# A minibinder on the GRAM domain of TBC1D9

The binder covers a surface built largely of β-strands on the GRAM domain of human TBC1 domain family member 9. Strand edges on this surface offer backbone hydrogen bonds, and between them lies a patch rich in aliphatic and aromatic side chains. Every structure and outcome described here is a computational prediction, and none comes from an experiment.

Target sequence: VKFHRLFGMPEEEKLVNYYSCSYWKGKVPRQGWMYLSINHLCFYSFLMGREAKLVIRWVDITQLEKNA

Starting binder: SKAIKKFVKKNGGVGERLNIIRENGKIDRIKFDDREKTEKEIKVFKKDIKIMLMFMAKAKGKKPSKKEQKEIDEFADDVYKILLKAIKKKKSQ

In silico complex, binder last:
């Protein structure tokens, strides 16, 4: 996994795990990978020449909510 | 027809969705792909859901209360059960 290079993270930002998933903005799914690190929740997708990166600090997240 | 498998793959699977709610009110929605996951991988995922909730609490300078820890455990267990059902349903086909 190339987490540190993908997101420009220092080595001290230890990766905990990563998962295949889709990110949904409205009704449009984007298949990619979610990465869990000690201070960030990140998403990366690269499909059909389009790249998407999302980096969210844990401190900026107020709630995790399951939804079917 | 066998279109169900193709539809599920195309739409990112049947697994549990996770809403990430930020301080600015923005909501990011992630649907975890449960295709080809083993029971072992789902158990690891259950643990990682707990870790995500713990990181969120620690980032705010708070350790979760006993009640909050129980809610974290129940949330992770619910996700695990849903994913386990999805795997078993695929095996029975």
């Amino acid at each position: 996994v190339k987490f540190h290079r993908l997101f420009g993270m220092p080595e001290e930002e230890k990766l905990v795990n990563y998962y295949s998933c889709s990110y949904w903005k409205g009704k449009v799914p984007r298949q990619g990978w979610m990465y869990l690190s000690i201070n960030h929740l990140c998403f990366y997708s690269f499909l059909m020449g389009r790249e998407a990166k999302l980096v969210i600090r844990w401190v900026d997240i107020t709630q995790l909510e399951k939804n079917a | 027809s066998k279109a169900i498998k193709k539809f599920v793959k195309k739409n990112g699977g049947v697994g549990e969705r996770l809403n990430i709610i930020r301080e600015n009110g923005k909501i990011d929605r992630i649907k975890f792909d449960d295709r080809e996951k083993t029971e072992k991988e789902i158990k690891v995922f259950k643990k990682d859901i707990k870790i995500m909730l713990m990181f969120m609490a620690k980032a705010k300078g708070k350790k979760p209360s006993k009640k909050e820890q129980k809610e974290i455990d129940e949330f992770a267990d619910d996700v695990y059960k849903i994913l386990l059902k999805a795997i078993k349903k695929k095996k029975s086909q």

In the starting model, binder strand 1 pairs with the target around T62 to E65, and strand 2 pairs with the target's S22 and W24. Binder helix 2 lies across the target's Y19, L36, W58 and L64, while helix 3 reaches the target's K66. Each trial is compared with the baseline, the best design up to that point.

## The strand edges and the helices beside them

Trial 1, N11F/D28Q, leaves predicted binding about the same, and neither edit is kept. Binder position 11, in helix 1, has no lasting contact as either residue. On strand 2, Q28 trades the aspartate's hydrogen bond to target Y23 for one to the backbone of W24, and its longer side chain reaches the target's F43 and L54. The extra contact brings no net gain.

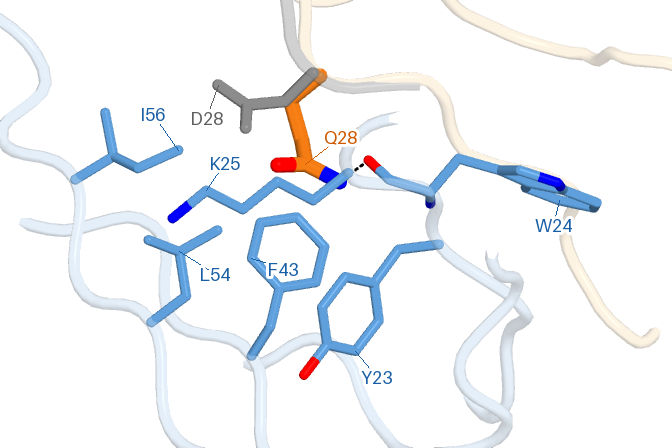
D28Q, with the old side chain in gray, the new one in orange, and target residues including Y23, W24, F43 and L54 in blue. Only one of the repeated predictions is pictured each time, with dashes for its possible hydrogen bonds; some don't hold up in repeat predictions, and the text doesn't count them.

In trial 2, N11I/D48Y underperforms in silico. The binder's D48, in helix 2, hydrogen-bonds to target N17 and Y19 and rests against L36. The variant cannot be placed reliably on the target. Losing those polar contacts is a plausible cause, though the two edits are not separated here.

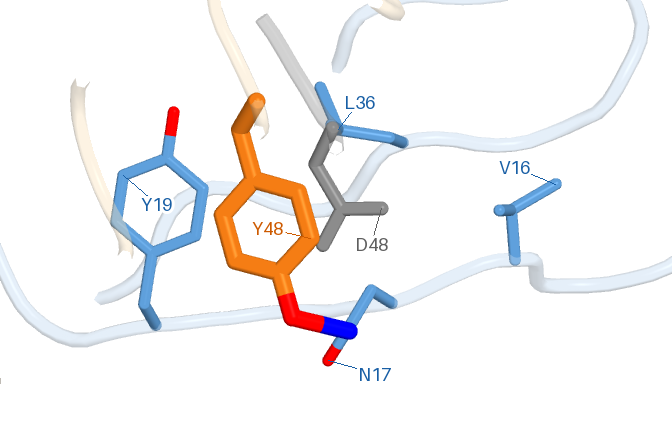
D48Y beside target V16, N17, Y19 and L36.

Trial 3 tests I21E/M56I, which is computed to be roughly neutral and is not adopted. On strand 1, E21 preserves the backbone pairing with target T62 and Q63 but no longer leans on E65. In helix 2, I56 exchanges target Q63 for W58 while holding I61 and L64. Backbone pairing and hydrophobic cover both survive, which may explain the tolerance.

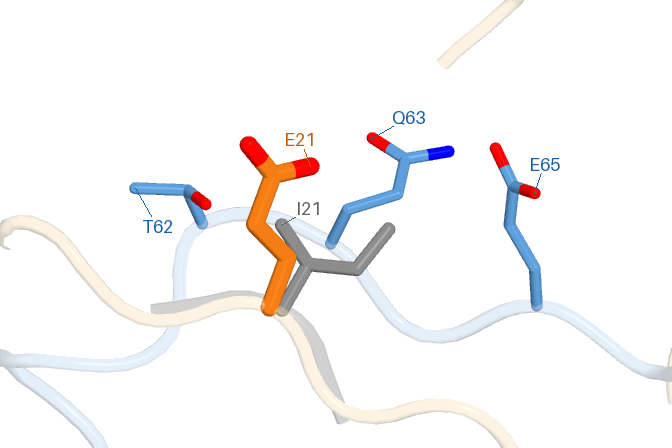
I21E with target T62, Q63 and E65.

With L18Y in trial 4, computed binding goes down. The strand 1 leucine only grazes target L64 and E65, yet the tyrosine variant has no dependable binding mode. So little contact does not explain the loss.

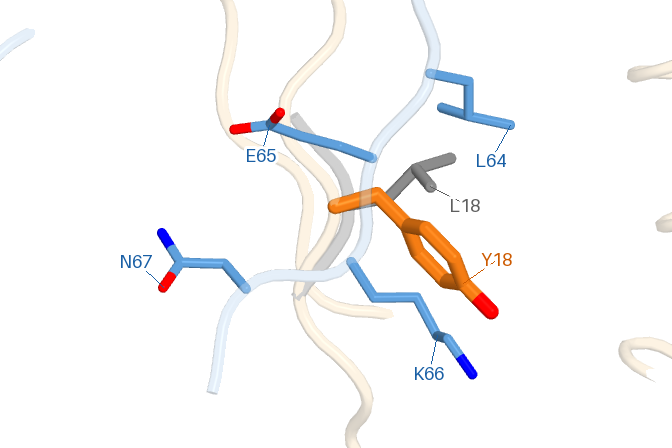
L18Y near target L64, E65, K66 and N67.

Trial 5, I30S/F75D, is computed to be unfavorable. In the baseline, I30 on strand 2 sits against target C21 and M34, and F75 in helix 3 lies along target E65 and K66. Both edits replace a hydrophobic side chain with a small polar one, and the modelled complex becomes uncertain. Either could be responsible.

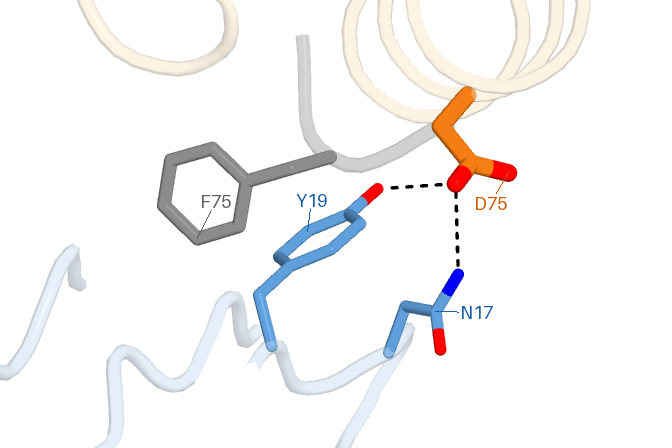
F75D, with the old binder laid onto the new pose and target N17 and Y19 drawn.

D33Y/A59W, in trial 6, is inferior by the score. The binder's loop residue D33 pairs through its backbone with target S20, and A59 in helix 2 nestles against target W58 and V59. No trustworthy arrangement emerges for the variant. Tryptophan may be too bulky for the alanine's place, but the loop edit could also contribute.

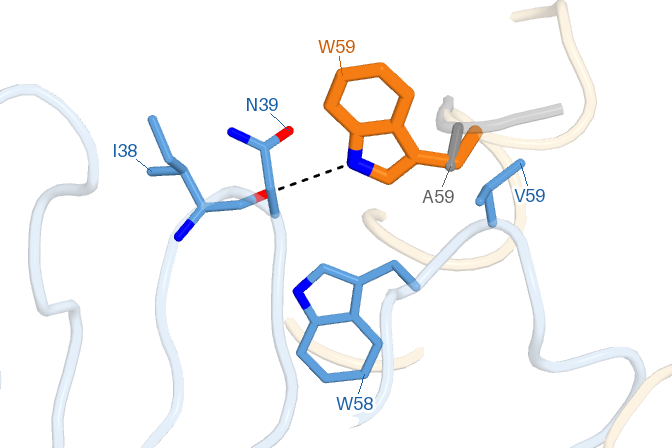
A59W among target I38, N39, W58 and V59.

Trial 7 makes D48V alone, and predicted binding is reduced. Valine's side chain cannot form the hydrogen bonds that link helix 2 to target N17 and Y19, and the binder's placement becomes doubtful. Together with trial 2, this suggests that the site prefers a compact hydrogen-bond acceptor. The starting design is still the baseline.

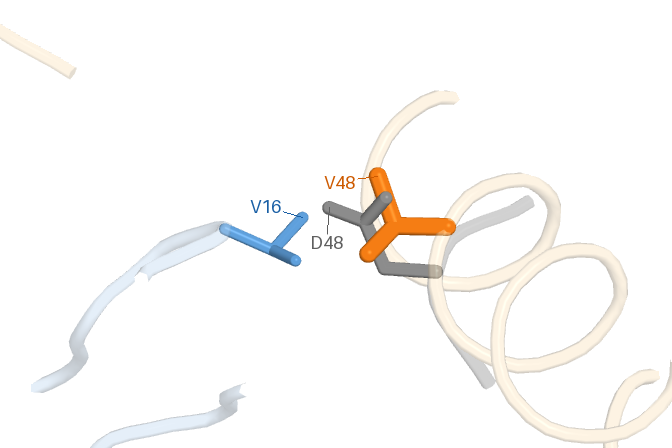
D48V, with the old binder superimposed on the new pose and target V16 drawn.

## Around the target's W24 and L64

In trial 8, K31V outperforms the baseline in silico and is carried forward. This strand 2 position retains its backbone pairing with target S22, and the valine adds contact with target W24. β-branched residues favor strands, so valine may steady the pairing while offering the indole ring a nonpolar neighbor. Elsewhere, binder F75 gains contact with target L64, and binder N19 loses a hydrogen bond to target E65.

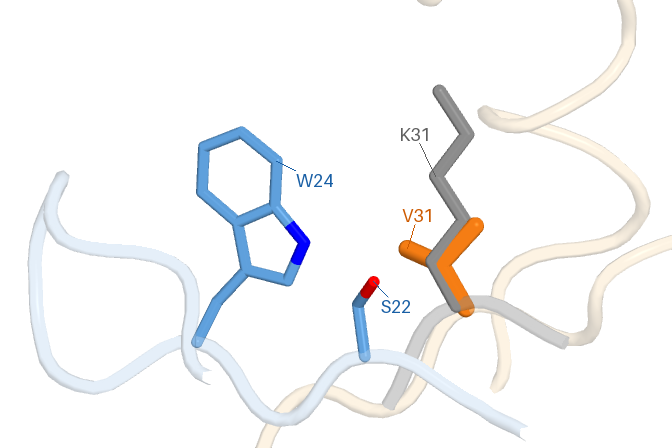
K31V with target S22 and W24.

Trial 9 adds I4L/L53F, and computed binding goes up, so both edits join the baseline. Position 4, in helix 1, makes no persistent contact before or after. In helix 2, F53 meets target L64 as the leucine did, and the neighboring binder residue M52 now reaches L64 too. The larger ring may fill this region better, although its effect is not isolated from I4L.

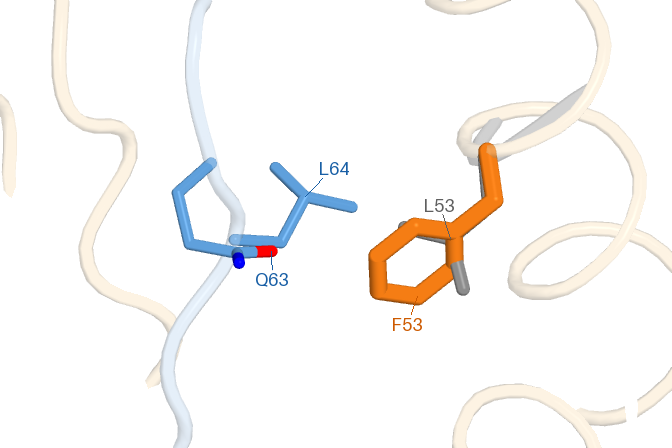
L53F beside target Q63 and L64.

For R29W/F75R in trial 10, predicted binding is sharply reduced. On strand 2, R29 pairs with target W24, lies against it, and hydrogen-bonds to the backbone of G26. Binder F75 covers target L64, E65 and K66. The variant yields no reliable complex. As in trial 5, a charged residue replaces F75, hinting that its nonpolar ring matters, but each trial includes another edit.

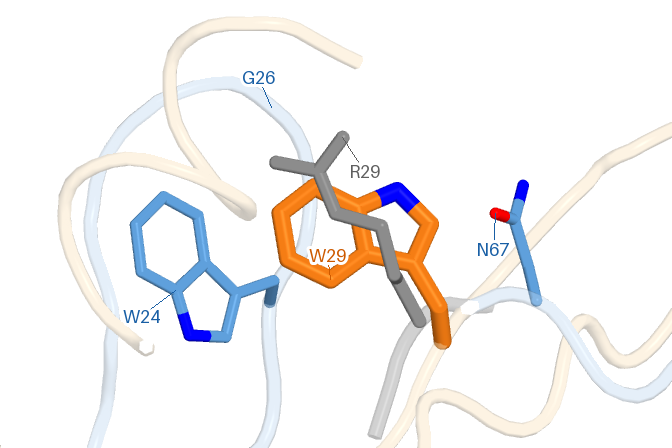
R29W with target W24, G26 and N67.

Trial 11, G15F/F53W, performs about as well as the baseline in silico and is not retained. Binder loop position 15 has no settled contact in either form. W53 keeps target L64 and adds Q63, while binder I20 loses L64 and binder M56 loses Q63. The bigger ring seems to redistribute packing without improving it.

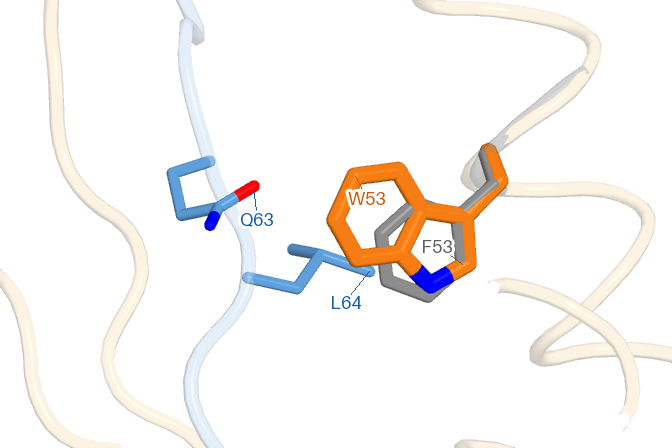
F53W next to target Q63 and L64.

In trial 12, F53T is computed to be strongly unfavorable. The ring that covered target L64 is gone, and the binder no longer has a well-defined position. Threonine is small, polar and poorly suited to helices. Since leucine, phenylalanine and tryptophan are all accommodated, binder position 53 appears to need a sizable hydrophobic side chain.

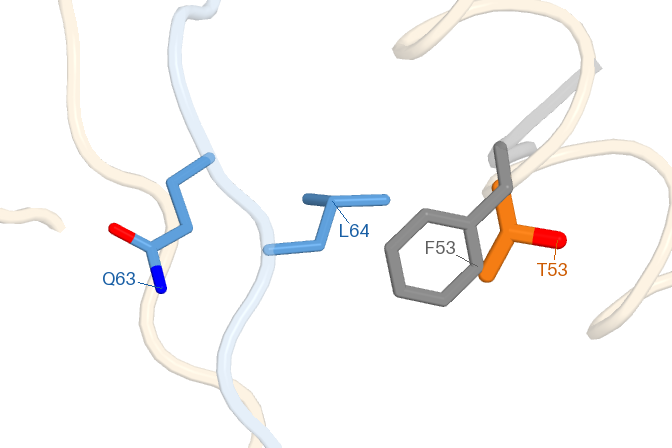
F53T with target Q63 and L64.

## Around the target's Y19, Y23 and K66

Trial 13 introduces E36F/I82D, and predicted binding is greatly improved, making this the new baseline. Neither original residue has a stable contact with the target. Now F36, in a binder loop, rests on target Y19, and D82, in helix 3, forms a salt bridge with target K66, which binder D78 gives up. Binder F55 also spreads onto target L36 and S37. Aromatic packing and charge pairing are both plausible contributors, and their shares cannot be separated.

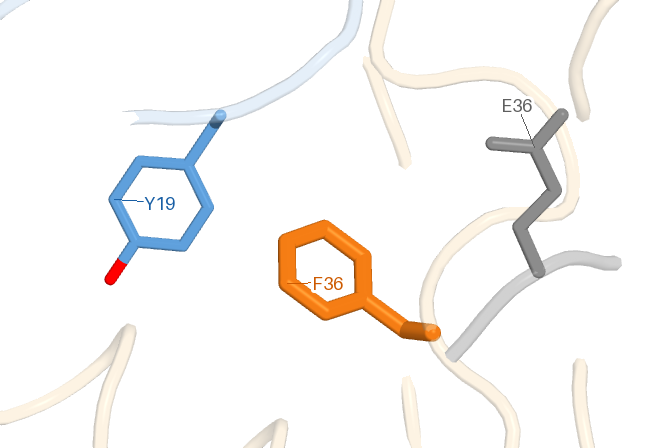
E36F and target Y19, with the old binder laid onto the new pose.

With I30Q in trial 14, computed binding goes down. The strand 2 isoleucine contacts target C21 and Y23, whereas glutamine keeps Y23 and shifts from C21 to F43. A polar amide is probably a poorer match for these largely nonpolar neighbors, a reading that also fits the serine in trial 5.

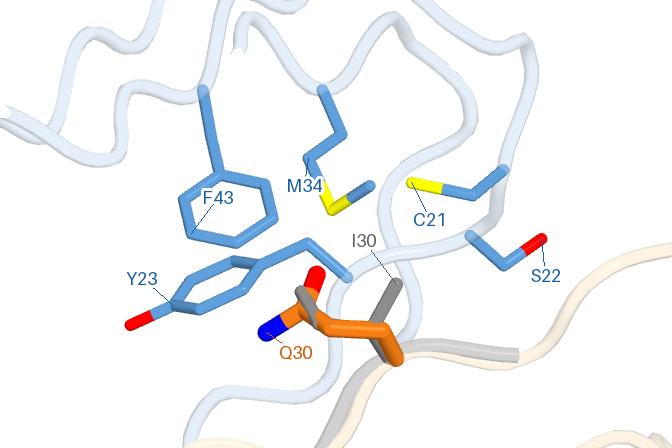
I30Q among target C21, Y23, M34 and F43.

Trial 15, E23T/I30Q, underperforms in silico. In the loop after strand 1, T23 preserves the backbone pairing with target D60 and swaps packing against T62 for a backbone hydrogen bond. Binder Q30 this time touches target C21, Y23 and M34. Keeping C21 does not restore the baseline's performance, which suggests that side-chain character matters more here than simple proximity.

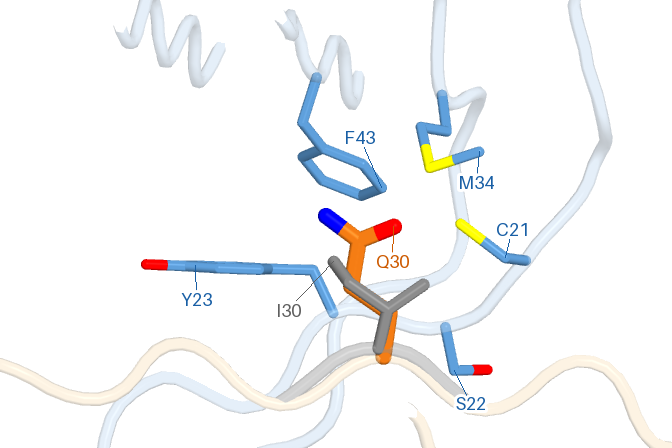
I30Q with target C21, S22, Y23 and M34.

## Along the paired strands and their flanks

Predicted binding is essentially unchanged by R17G/F45M in trial 16, and the baseline stands. On strand 1, R17 lies against target N67 and hydrogen-bonds to the backbone of A68, whereas glycine bonds to N67 through its own backbone. In helix 2, M45 touches target Y19 as the phenylalanine did, though binder F32 loses target Y19 and C21. The gains and losses may cancel.

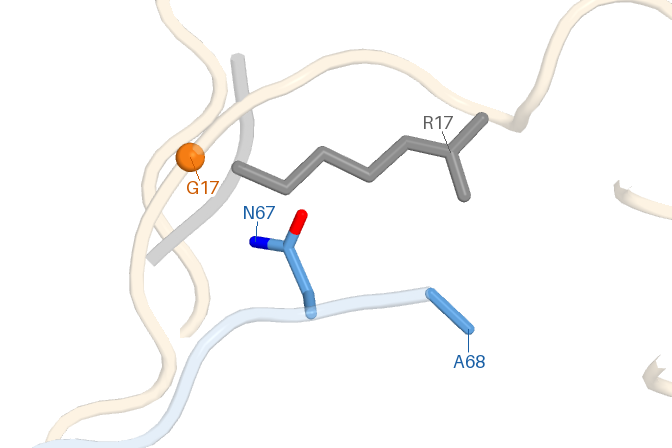
R17G beside target N67 and A68.

Trial 17, D28K, is inferior by the score. Like the aspartate, this strand 2 lysine touches and hydrogen-bonds to target Y23, so the local contacts do not explain the drop. Nearby, binder R22 loses target I56, and binder E23 loses its packing against target D60 and T62. Given that glutamine is tolerated in trial 1, a positive charge may unsettle this part of the binder.

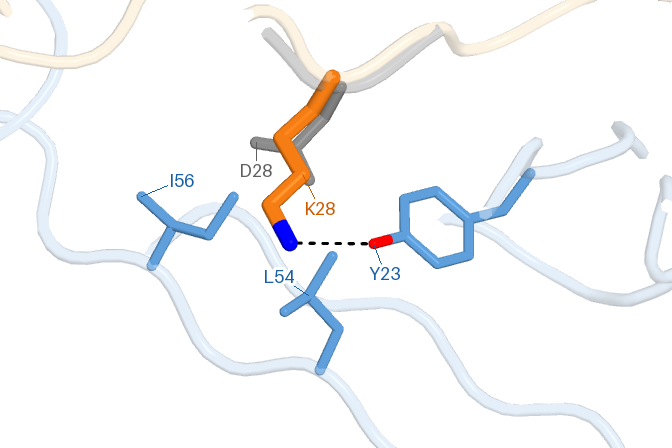
D28K with target Y23, L54 and I56.

In trial 18, R22K/M56I is computed to be unfavorable. On strand 1, R22 lies against target I56, which lysine only brushes. In helix 2, the new isoleucine gains target W58 but gives up T62 and Q63. M56I is tolerated in trial 3, so suspicion falls on R22K, although the baseline and partner edit differ.

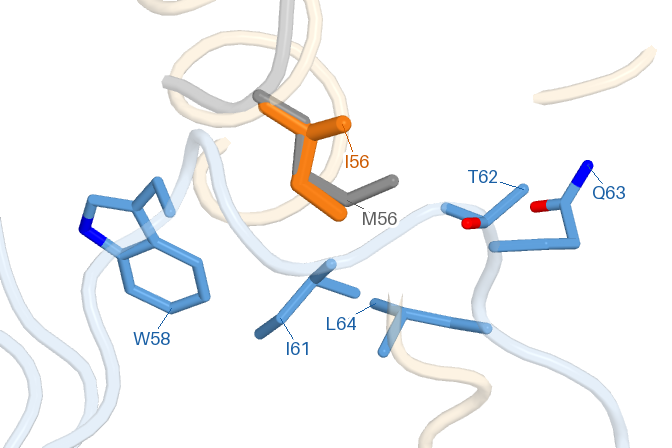
M56I among target W58, I61, T62, Q63 and L64.

Trial 19, I21H/D78Y, probably reduces predicted binding and is not kept. H21 maintains the strand 1 pairing and adds a hydrogen bond to target E65. In helix 3, Y78 touches and hydrogen-bonds to target K66, which the aspartate hardly reaches. Meanwhile, binder F55 loses target L36, and binder K60 loses its bond to the backbone of target W58. These mixed changes offer no clear explanation.

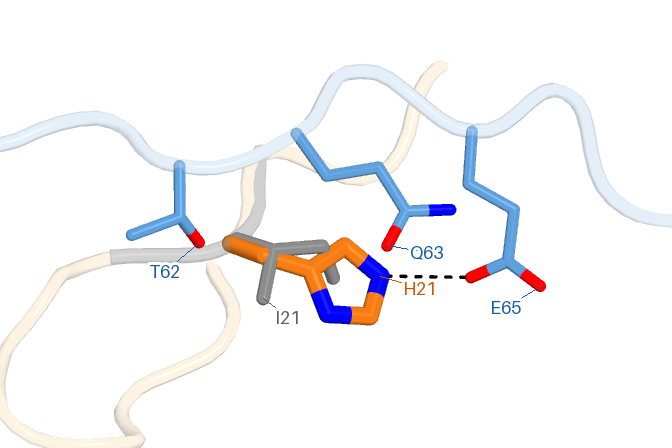
I21H with target T62, Q63 and E65.

## The interface as a whole

The best design overall comes from trial 13 and carries I4L/K31V/E36F/L53F/I82D. It far outperforms the start in silico, and its interface is modelled with confidence.

Final binder: SKALKKFVKKNGGVGERLNIIRENGKIDRIVFDDRFKTEKEIKVFKKDIKIMFMFMAKAKGKKPSKKEQKEIDEFADDVYKDLLKAIKKKKSQ

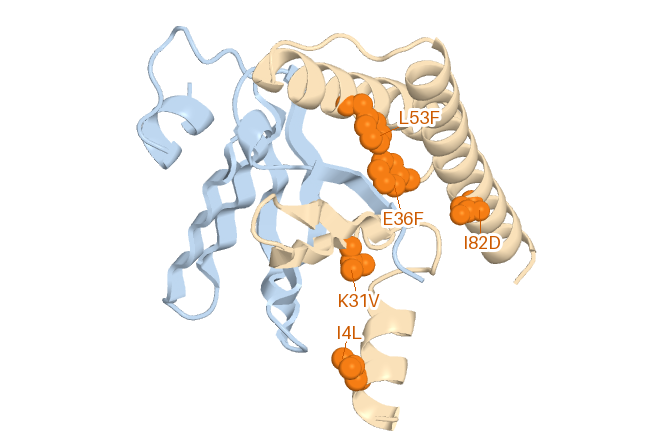
The whole final complex, with the target in pale blue, the binder in pale orange, and side chains that differ from the start as orange spheres.

The predictions favor a binder that pairs with both target edges, using the backbones of positions 19, 21 and 23 on one side and 29 and 31 on the other. On strand 2, they favor nonpolar, β-branched side chains at 30 and 31, facing target C21, Y23 and W24. Helix 2 covers the hydrophobic patch with M52, F53, F55, M56 and A59, and does best with a large hydrophobic residue at 53 and an aspartate at 48 for target N17 and Y19. An aromatic residue at 36 near target Y19 and an acid at 82 near target K66 are favored as a pair.

The clearest things to avoid in the binder are polar residues at 30, a small polar residue at 53, loss of the aspartate at 48, tyrosine at 18 and lysine at 28. Paired edits also argue, less firmly, against a charge at 75, bulk at 59 and replacing the arginine at 22. Across this surface, the predictions reward side chains that match their neighbors' chemistry more consistently than they reward added contact.